A binder for this site on the ABM domain-containing protein from Cuniculiplasma has to meet several kinds of chemistry at once. Aromatic and aliphatic side chains lie between a helix carrying both acidic and basic groups and a loop rich in proline and methionine. Covering the nonpolar surface therefore also means accommodating nearby charges and backbone groups. All structures here are predictions, and computation alone decides whether a replacement strengthens, weakens or maintains binding.

Target sequence: MIVVENRIRVSKDFRNEFEERFKNRQSNLKKFNGFVRNYILKPTGTDDEYVVMTLWESRKDFDSWTDSADFKESHSMPMPQGSILDRPVLKIHEVIQEI

Starting 93-residue minibinder: EEFRLYNAAGGEDFSEEEVREMAEELAERMAERFERKFLEPNEDLDDEELVRRARKYIKDNAKSFFMFVFPFNPNDDVVEYLLELSLRILRRR

Modelled complex:
Amino acid sequence: MIVVENRIRVSKDFRNEFEERFKNRQSNLKKFNGFVRNYILKPTGTDDEYVVMTLWESRKDFDSWTDSADFKESHSMPMPQGSILDRPVLKIHEVIQEI
Amino acid sequence: EEFRLYNAAGGEDFSEEEVREMAEELAERMAERFERKFLEPNEDLDDEELVRRARKYIKDNAKSFFMFVFPFNPNDDVVEYLLELSLRILRRR
Repeated sequence: MIVVENRIRVSKDFRNEFEERFKNRQSNLKKFNGFVRNYILKPTGTDDEYVVMTLWESRKDFDSWTDSADFKESHSMPMPQGSILDRPVLKIHEVIQEI
Repeated sequence: EEFRLYNAAGGEDFSEEEVREMAEELAERMAERFERKFLEPNEDLDDEELVRRARKYIKDNAKSFFMFVFPFNPNDDVVEYLLELSLRILRRR
């Protein structure tokens, strides 16, 4: 099982627009083989970093999703100019323990 | 020739060097994805066929994957740079 994290610092003025991007995405993900869970993590303090966290049973399952027509369609809308404060970070980790 | 790497949404928010580094990071990931999908199961493909498959795969998927990680539109120069870098990495293995 892998965890894919997109760490994105979003300007406070654009938080609602950023969050709206994900309202229908989870229902589309559920149809893909190997999808486990998706979390959209909002910063709680003075930080501006959101984390889009998606769990897949395998790296192959994640790759199949990102190669799909549904993925291409859902990732055709850019965020507005000035909304992303610095370079986003993508991390992929293997889950070695779950309780 | 000078490489111009921005679009209306992203070009003003990030420097040309930052966008170049974004493309370089994704090229590594695109090469790894191609290896996993095509090279690991098909070790017998010749070099010309591998290049053709890699070019098509990366051209078909690079823009959407870029926008997944970096939510702004890459221009055609960024996409072409990403494609050529991915191919260079694959030729090195």

The binder's first helix faces target R59, D63, R87 and L90. Its second helix sets F68 among the target's aromatic residues, and the following loop runs beside target M79. Each mutant is compared with the parent sequence, the best design up to that point. Replacements are always in the binder.

With R to P at position 29, in the first helix, computed binding goes down. The arginine packs against target L90 and hydrogen bonds to its backbone, whereas proline makes no lasting contact. Binder R33 also loses its salt bridge to target D63. Proline cannot donate the hydrogen bond and may distort the helix as well.

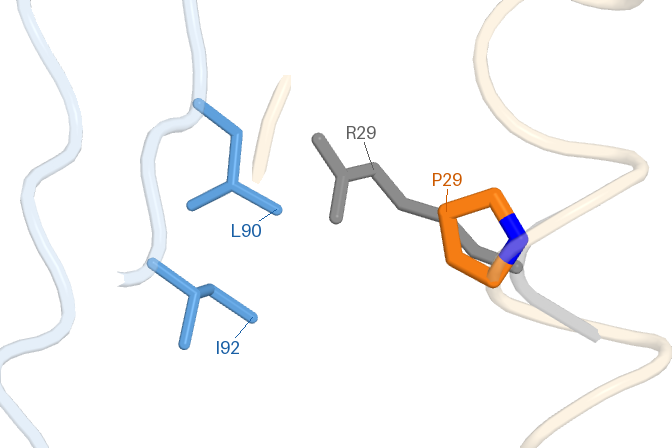
R to P at position 29 near target L90 and I92, with the old side chain in gray, the new one in orange and target residues in blue. In every panel, a dashed line is a polar contact in that particular model; the text goes by what most predictions agree on, which may be fewer bonds.

A to G at position 9, in a loop, is computed to be favorable, and this mutant becomes the parent sequence. Neither residue holds a contact with the target, although binder F65 now packs against target F62. Added loop flexibility may help, but the contacts at position 9 do not explain the gain.

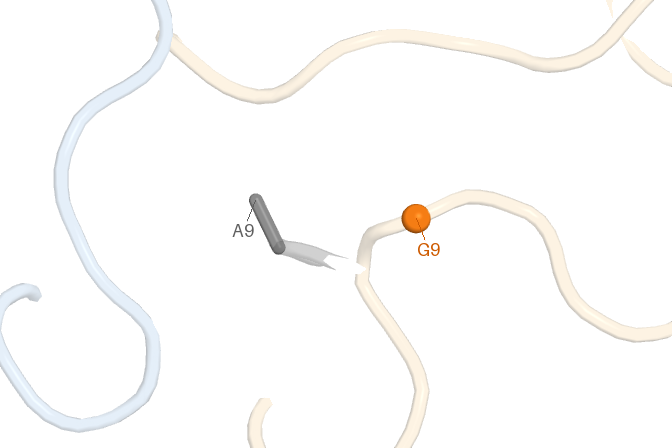
A to G at position 9, with the old binder overlaid on the new pose and no target residue near enough to draw.

A mutant combining Y to F at position 57 and F to L at position 70, both in the second helix, ranks far lower. Leucine still packs against target P88. Phenylalanine, lacking the hydroxyl, loses the hydrogen bond to target D67, and nearby binder N61 loses its contacts with target D67 and K72. This weakened polar patch is a plausible cause, though the replacements are not tested separately.

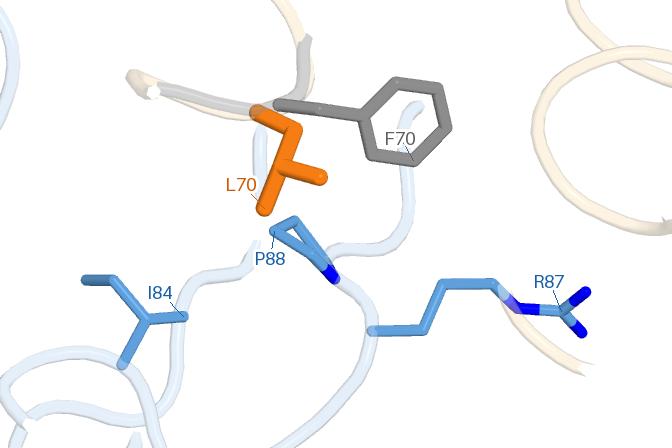
F to L at position 70, with target I84, R87 and P88.

Computed binding drops sharply with E to P at position 12, F to G at position 14 and E to Y at position 25. In the binder loop, proline gives up a hydrogen bond to target Q81, and glycine removes the ring that lies against target I84, D86 and R87. In the first helix, tyrosine trades a salt bridge with target R87 for a hydrogen bond to the target L90 backbone. Together these losses probably loosen the hold on the target loop.

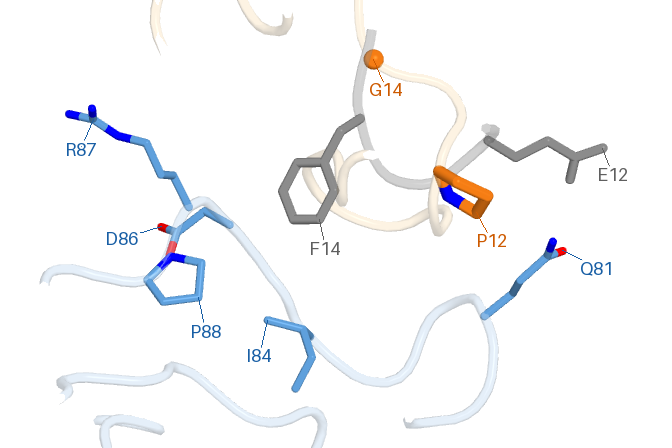
F to G at position 14 and E to P at position 12, with target Q81, I84, D86, R87 and P88.

D to S at position 60, in the second helix, leaves computed binding essentially unchanged, and the parent sequence is kept. Both residues hydrogen bond to target K72 through their backbone, which may explain why the side chain matters little.

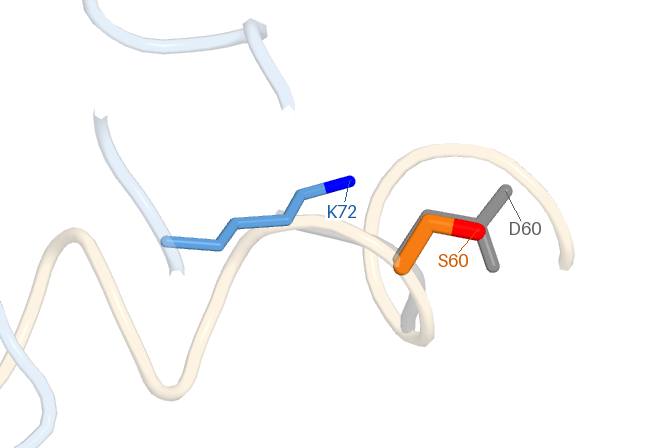
D to S at position 60, with target K72.

The mutant carrying R to H at position 29, N to Y at position 61 and F to Y at position 68 is much less likely to bind, by the model. Histidine packs against target L90 and I92 but lacks the hydrogen bond to the L90 backbone. Binder Y61 hydrogen bonds to target T66 instead of K72. Binder Y68 stays among target F62, W65, F71 and H75 but no longer packs against target N6 or L90. Its hydroxyl may suit this largely nonpolar pocket poorly, although any of the replacements could contribute.

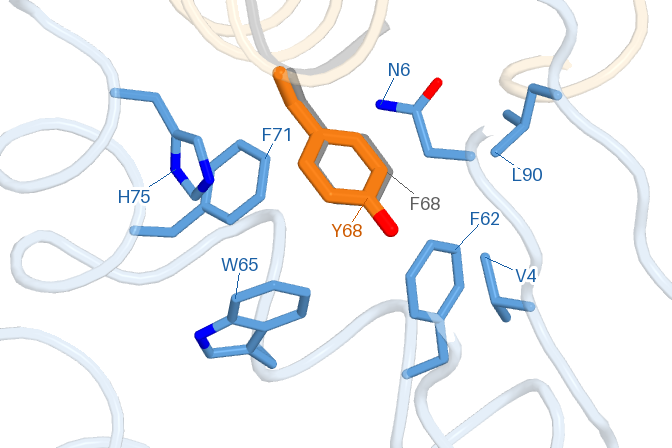
F to Y at position 68, with target N6, F62, W65, F71, H75 and L90.

E to Q at position 21, M to W at position 22 and R to Y at position 29, all in the first helix, are together computed to be strongly unfavorable. Neutral glutamine loses the salt bridge to target R87, while tryptophan keeps the packing there. Tyrosine leaves target L90 for F62. The added aromatic surface apparently does not make up for the lost polar bonds.

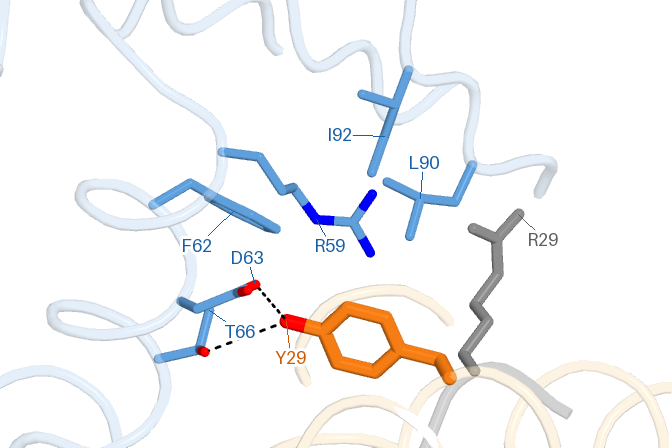
R to Y at position 29, with target F62, L90 and neighboring residues.

With F to H at position 68 alone, the design ranks far lower. The model cannot place this mutant reliably, so its contacts are unknown. The phenylalanine packs against target N6, F62, W65, F71, H75 and L90, and a smaller, more polar ring probably fills that pocket less well.

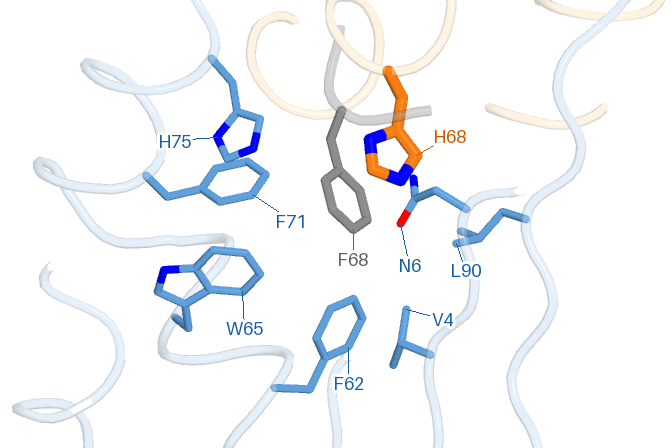
F to H at position 68, overlaid on the parent's pose, with target F62, W65, F71, H75 and L90.

Computed binding also falls steeply for R to K at position 36, F to Y at position 68 and V to E at position 69. Lysine, in the first helix, loses the salt bridge to target D63 and the packing against target R59, yet remains near R59's positive charge. Tyrosine keeps the pocket contacts and adds a hydrogen bond to target N6. Glutamate puts a charge against nonpolar target L90. The cost of burying polar groups may outweigh the new bond.

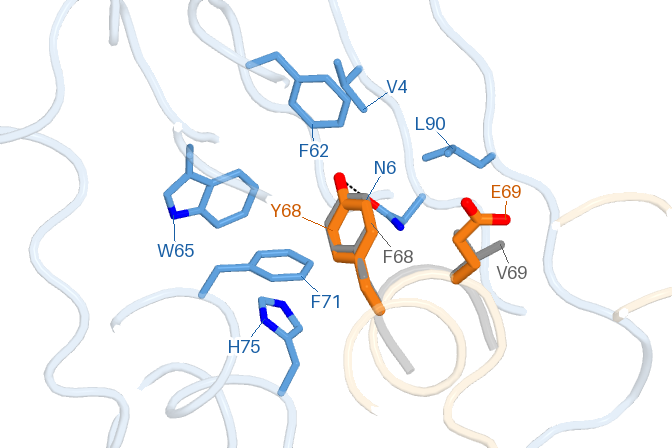
F to Y at position 68 and V to E at position 69, with target N6, F62, W65 and L90.

R to W at position 36 with F to Y at position 70 ranks level with the parent sequence, which is retained. Tryptophan packs against target R59, dropping both the salt bridge to target D63 and the like-charge clash. Tyrosine packs against target R87 as well as P88, and binder A8 gains a backbone hydrogen bond with target M79. Gains and losses appear to cancel.

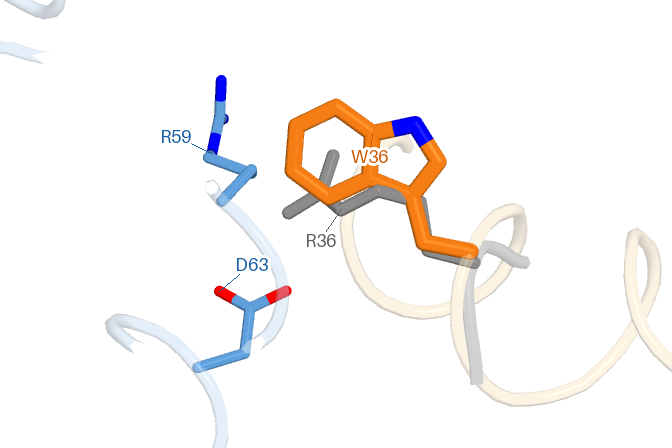
R to W at position 36, with target R59 and D63.

R to A at position 29 together with R to F at position 36 makes binding much less likely, by the model. Neither new residue stays in contact with the target. The first helix thus loses its links to target L90, R59 and D63 at these positions, with no packing in return, which probably accounts for the decline.

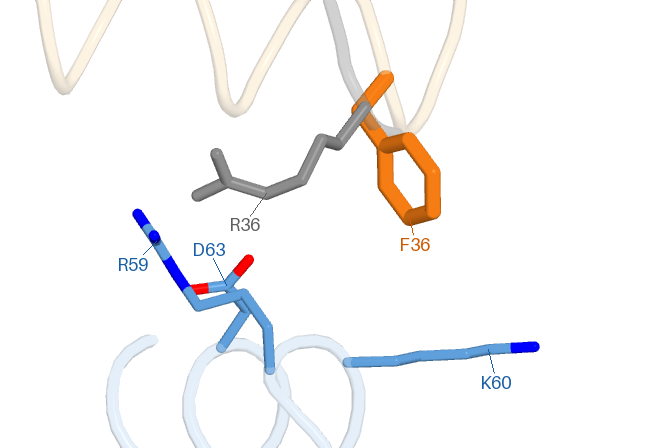
R to F at position 36, with target R59, K60 and D63.

A mutant with M to L at position 22, K to R at position 59 and F to M at position 65 ranks far below the parent sequence. Leucine only grazes target R87, where methionine had packed, and binder position 59 makes no lasting contact with either side chain. In the second helix, M65 keeps target T66 but loses target F62, and binder F68 stops packing against target N6. The decline cannot be assigned to one replacement.

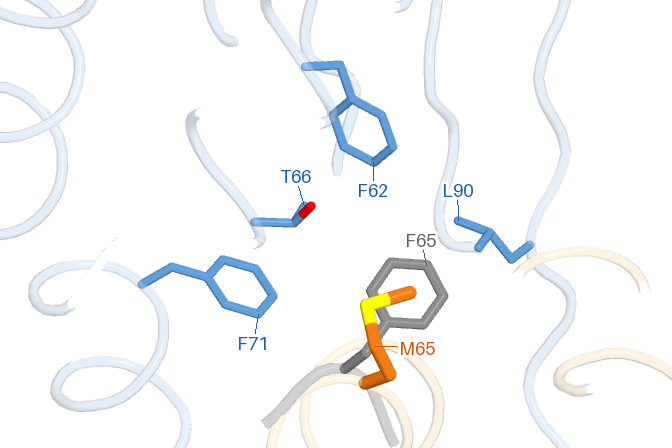
F to M at position 65, with target F62, T66, F71 and L90.

For E to Y at position 25 and N to K at position 61, computed binding goes down. Tyrosine again exchanges the target R87 salt bridge for a hydrogen bond to the target L90 backbone, and binder F14 loses its packing against target D86 and R87. Lysine hydrogen bonds to the target D67 backbone instead of K72. A weaker hold on R87, or a positive charge near K72, could be responsible.

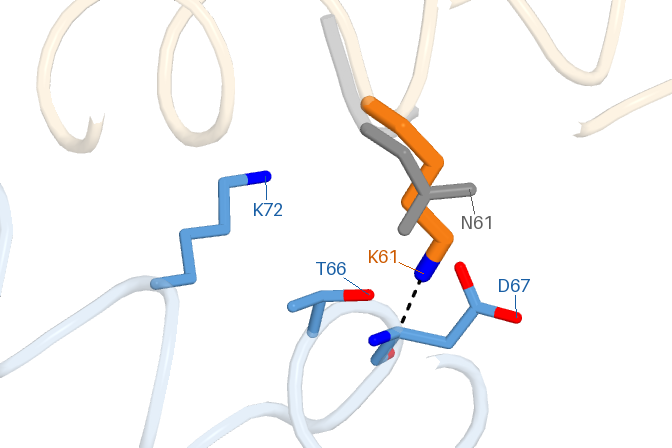
N to K at position 61, with target T66, D67 and K72.

F to L at position 14 paired with N to G at position 61 is computed to be highly unfavorable. No reliable binding arrangement emerges, so the explanation is tentative. The mutant removes the ring that covers target I84, D86 and R87 and the amide that bonds to target K72, and glycine may also destabilize the second helix.

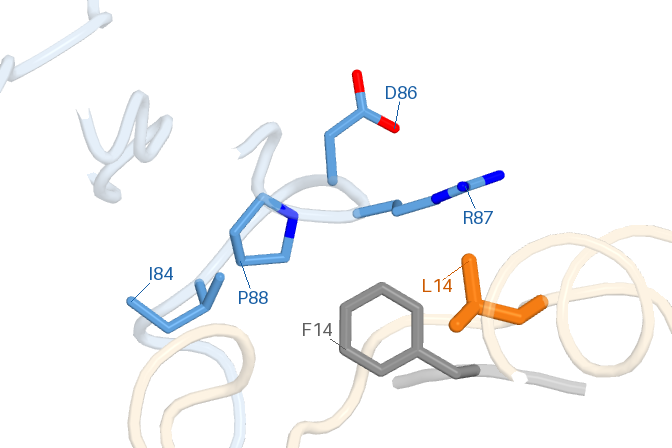
F to L at position 14, with target I84, D86, R87 and P88.

The design ranks much lower with R to H at position 33 and R to Y at position 36. Histidine hydrogen bonds to target D63 and D67 but forms no salt bridges, and tyrosine scarcely reaches D63. Removing both positive charges from this part of the first helix probably leaves the acidic patch poorly matched.

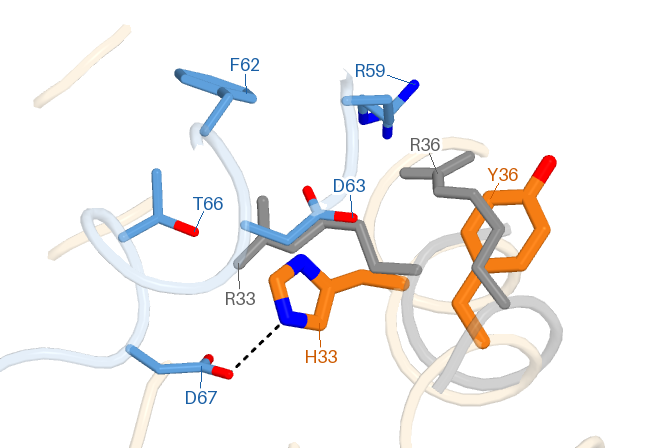
R to H at position 33 and R to Y at position 36, with target R59, D63, T66 and D67.

With P to Q at position 71 and N to R at position 73, in the loop after the second helix, computed binding goes up, and both replacements enter the parent sequence. Glutamine keeps the backbone hydrogen bond and packing with target M79. It gives up target I84 but reaches target I8 and F22 and hydrogen bonds to target R25. Binder A8 also pairs with the target M79 backbone. Position 73 only brushes target P78 before and after, so the contacts point to glutamine, although no mutant isolates it.

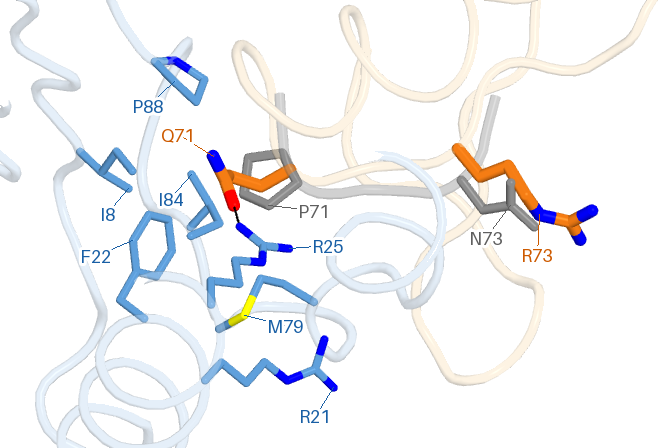
P to Q at position 71 and N to R at position 73, with target I8, F22, R25, M79 and I84.

N to M at position 7 and M to Y at position 67 are computed to be neutral as a pair, and neither is adopted. In the second helix, tyrosine preserves the packing along target H75 to P78 and adds hydrogen bonds to target R21 and the target M77 backbone. In the loop, methionine loses target P80 and Q81. Binder Q71 also loses its bond to target R25, so the new contacts seem merely to offset the lost ones.

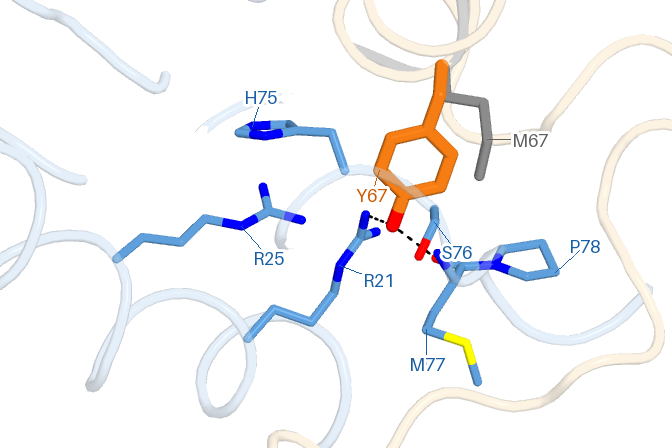
M to Y at position 67, with target R21, R25 and H75 to P78.

F to Y at position 14 with R to N at position 33 is less likely to bind, by the model. Tyrosine only skims the target loop where phenylalanine packs against D86 and R87. The short, neutral asparagine hydrogen bonds to target R59 but abandons target D63, T66 and D67. Either loss could explain the result.

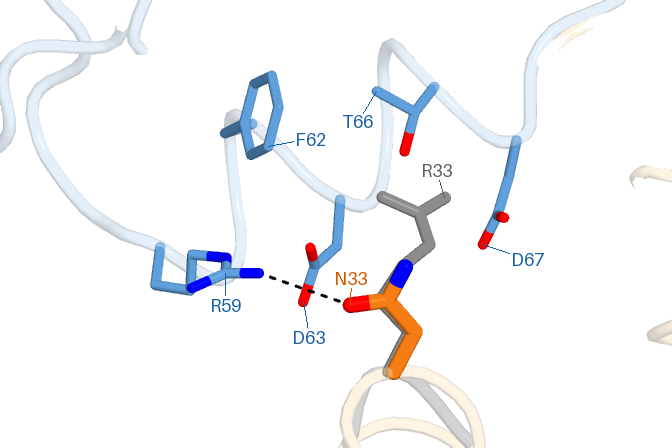
R to N at position 33, with target R59, D63, T66 and D67.

The mutant with R to K at position 33, L to M at position 50 and F to M at position 65 ranks higher and becomes the parent sequence. Lysine preserves the salt bridges to target D63 and D67 and the hydrogen bond to target T66, and adds a hydrogen bond to the D63 backbone. Binder M65 packs against target T66 and F71 in place of T66 and F62, while position 50 remains out of contact. No replacement can be credited alone, and M65 also occurs in an earlier, much lower-ranked mutant, so its effect is uncertain.

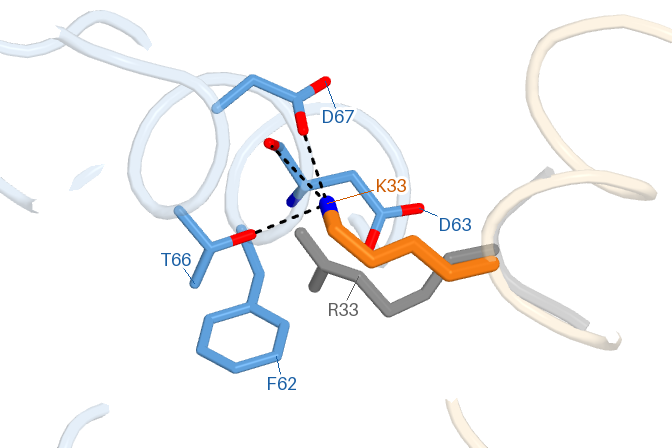
R to K at position 33, with target F62, D63, T66 and D67.

This mutant is the best design overall, with a confidently predicted interface and computed binding far above that of the start. It carries G9, K33, M50, M65, Q71 and R73.

Final sequence: EEFRLYNAGGGEDFSEEEVREMAEELAERMAEKFERKFLEPNEDLDDEEMVRRARKYIKDNAKSMFMFVFQFRPNDDVVEYLLELSLRILRRR

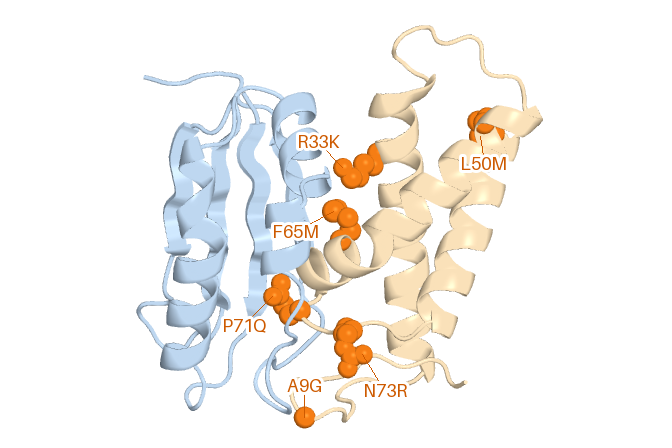
The final complex, with the target in pale blue, the binder in pale orange and side chains that differ from the start as orange spheres.

For this target, the predictions favor phenylalanine at binder position 68, in the pocket lined by target F62, W65, F71, H75 and L90. Histidine there ranks far lower on its own, as do both mutants containing tyrosine. They also favor glutamine at binder position 71, reaching target I8, F22 and R25 while its backbone pairs with target M79, and glycine at binder position 9, for reasons that remain unclear.

The remaining preferences rest mostly on combined replacements. The acidic patch of target D63 and D67 is best matched by a long, positive side chain at binder position 33, with binder Y57 donating a hydrogen bond to D67 and binder N61 bonding to target K72. Target R87 is best met by binder E21 and E25, with packing from binder F14 and M22. Beside target L90, the model prefers arginine at binder position 29 and nonpolar valine at 69. Binder position 60 accepts serine, and binder positions 36, 67 and 70 accept W, Y and Y in the combinations tested. The predictions weigh against proline in the first helix, added polarity in or beside the aromatic pocket, smaller residues at binder position 14, and removal of the charges that pair with target D63, D67 and R87 without compensating contacts.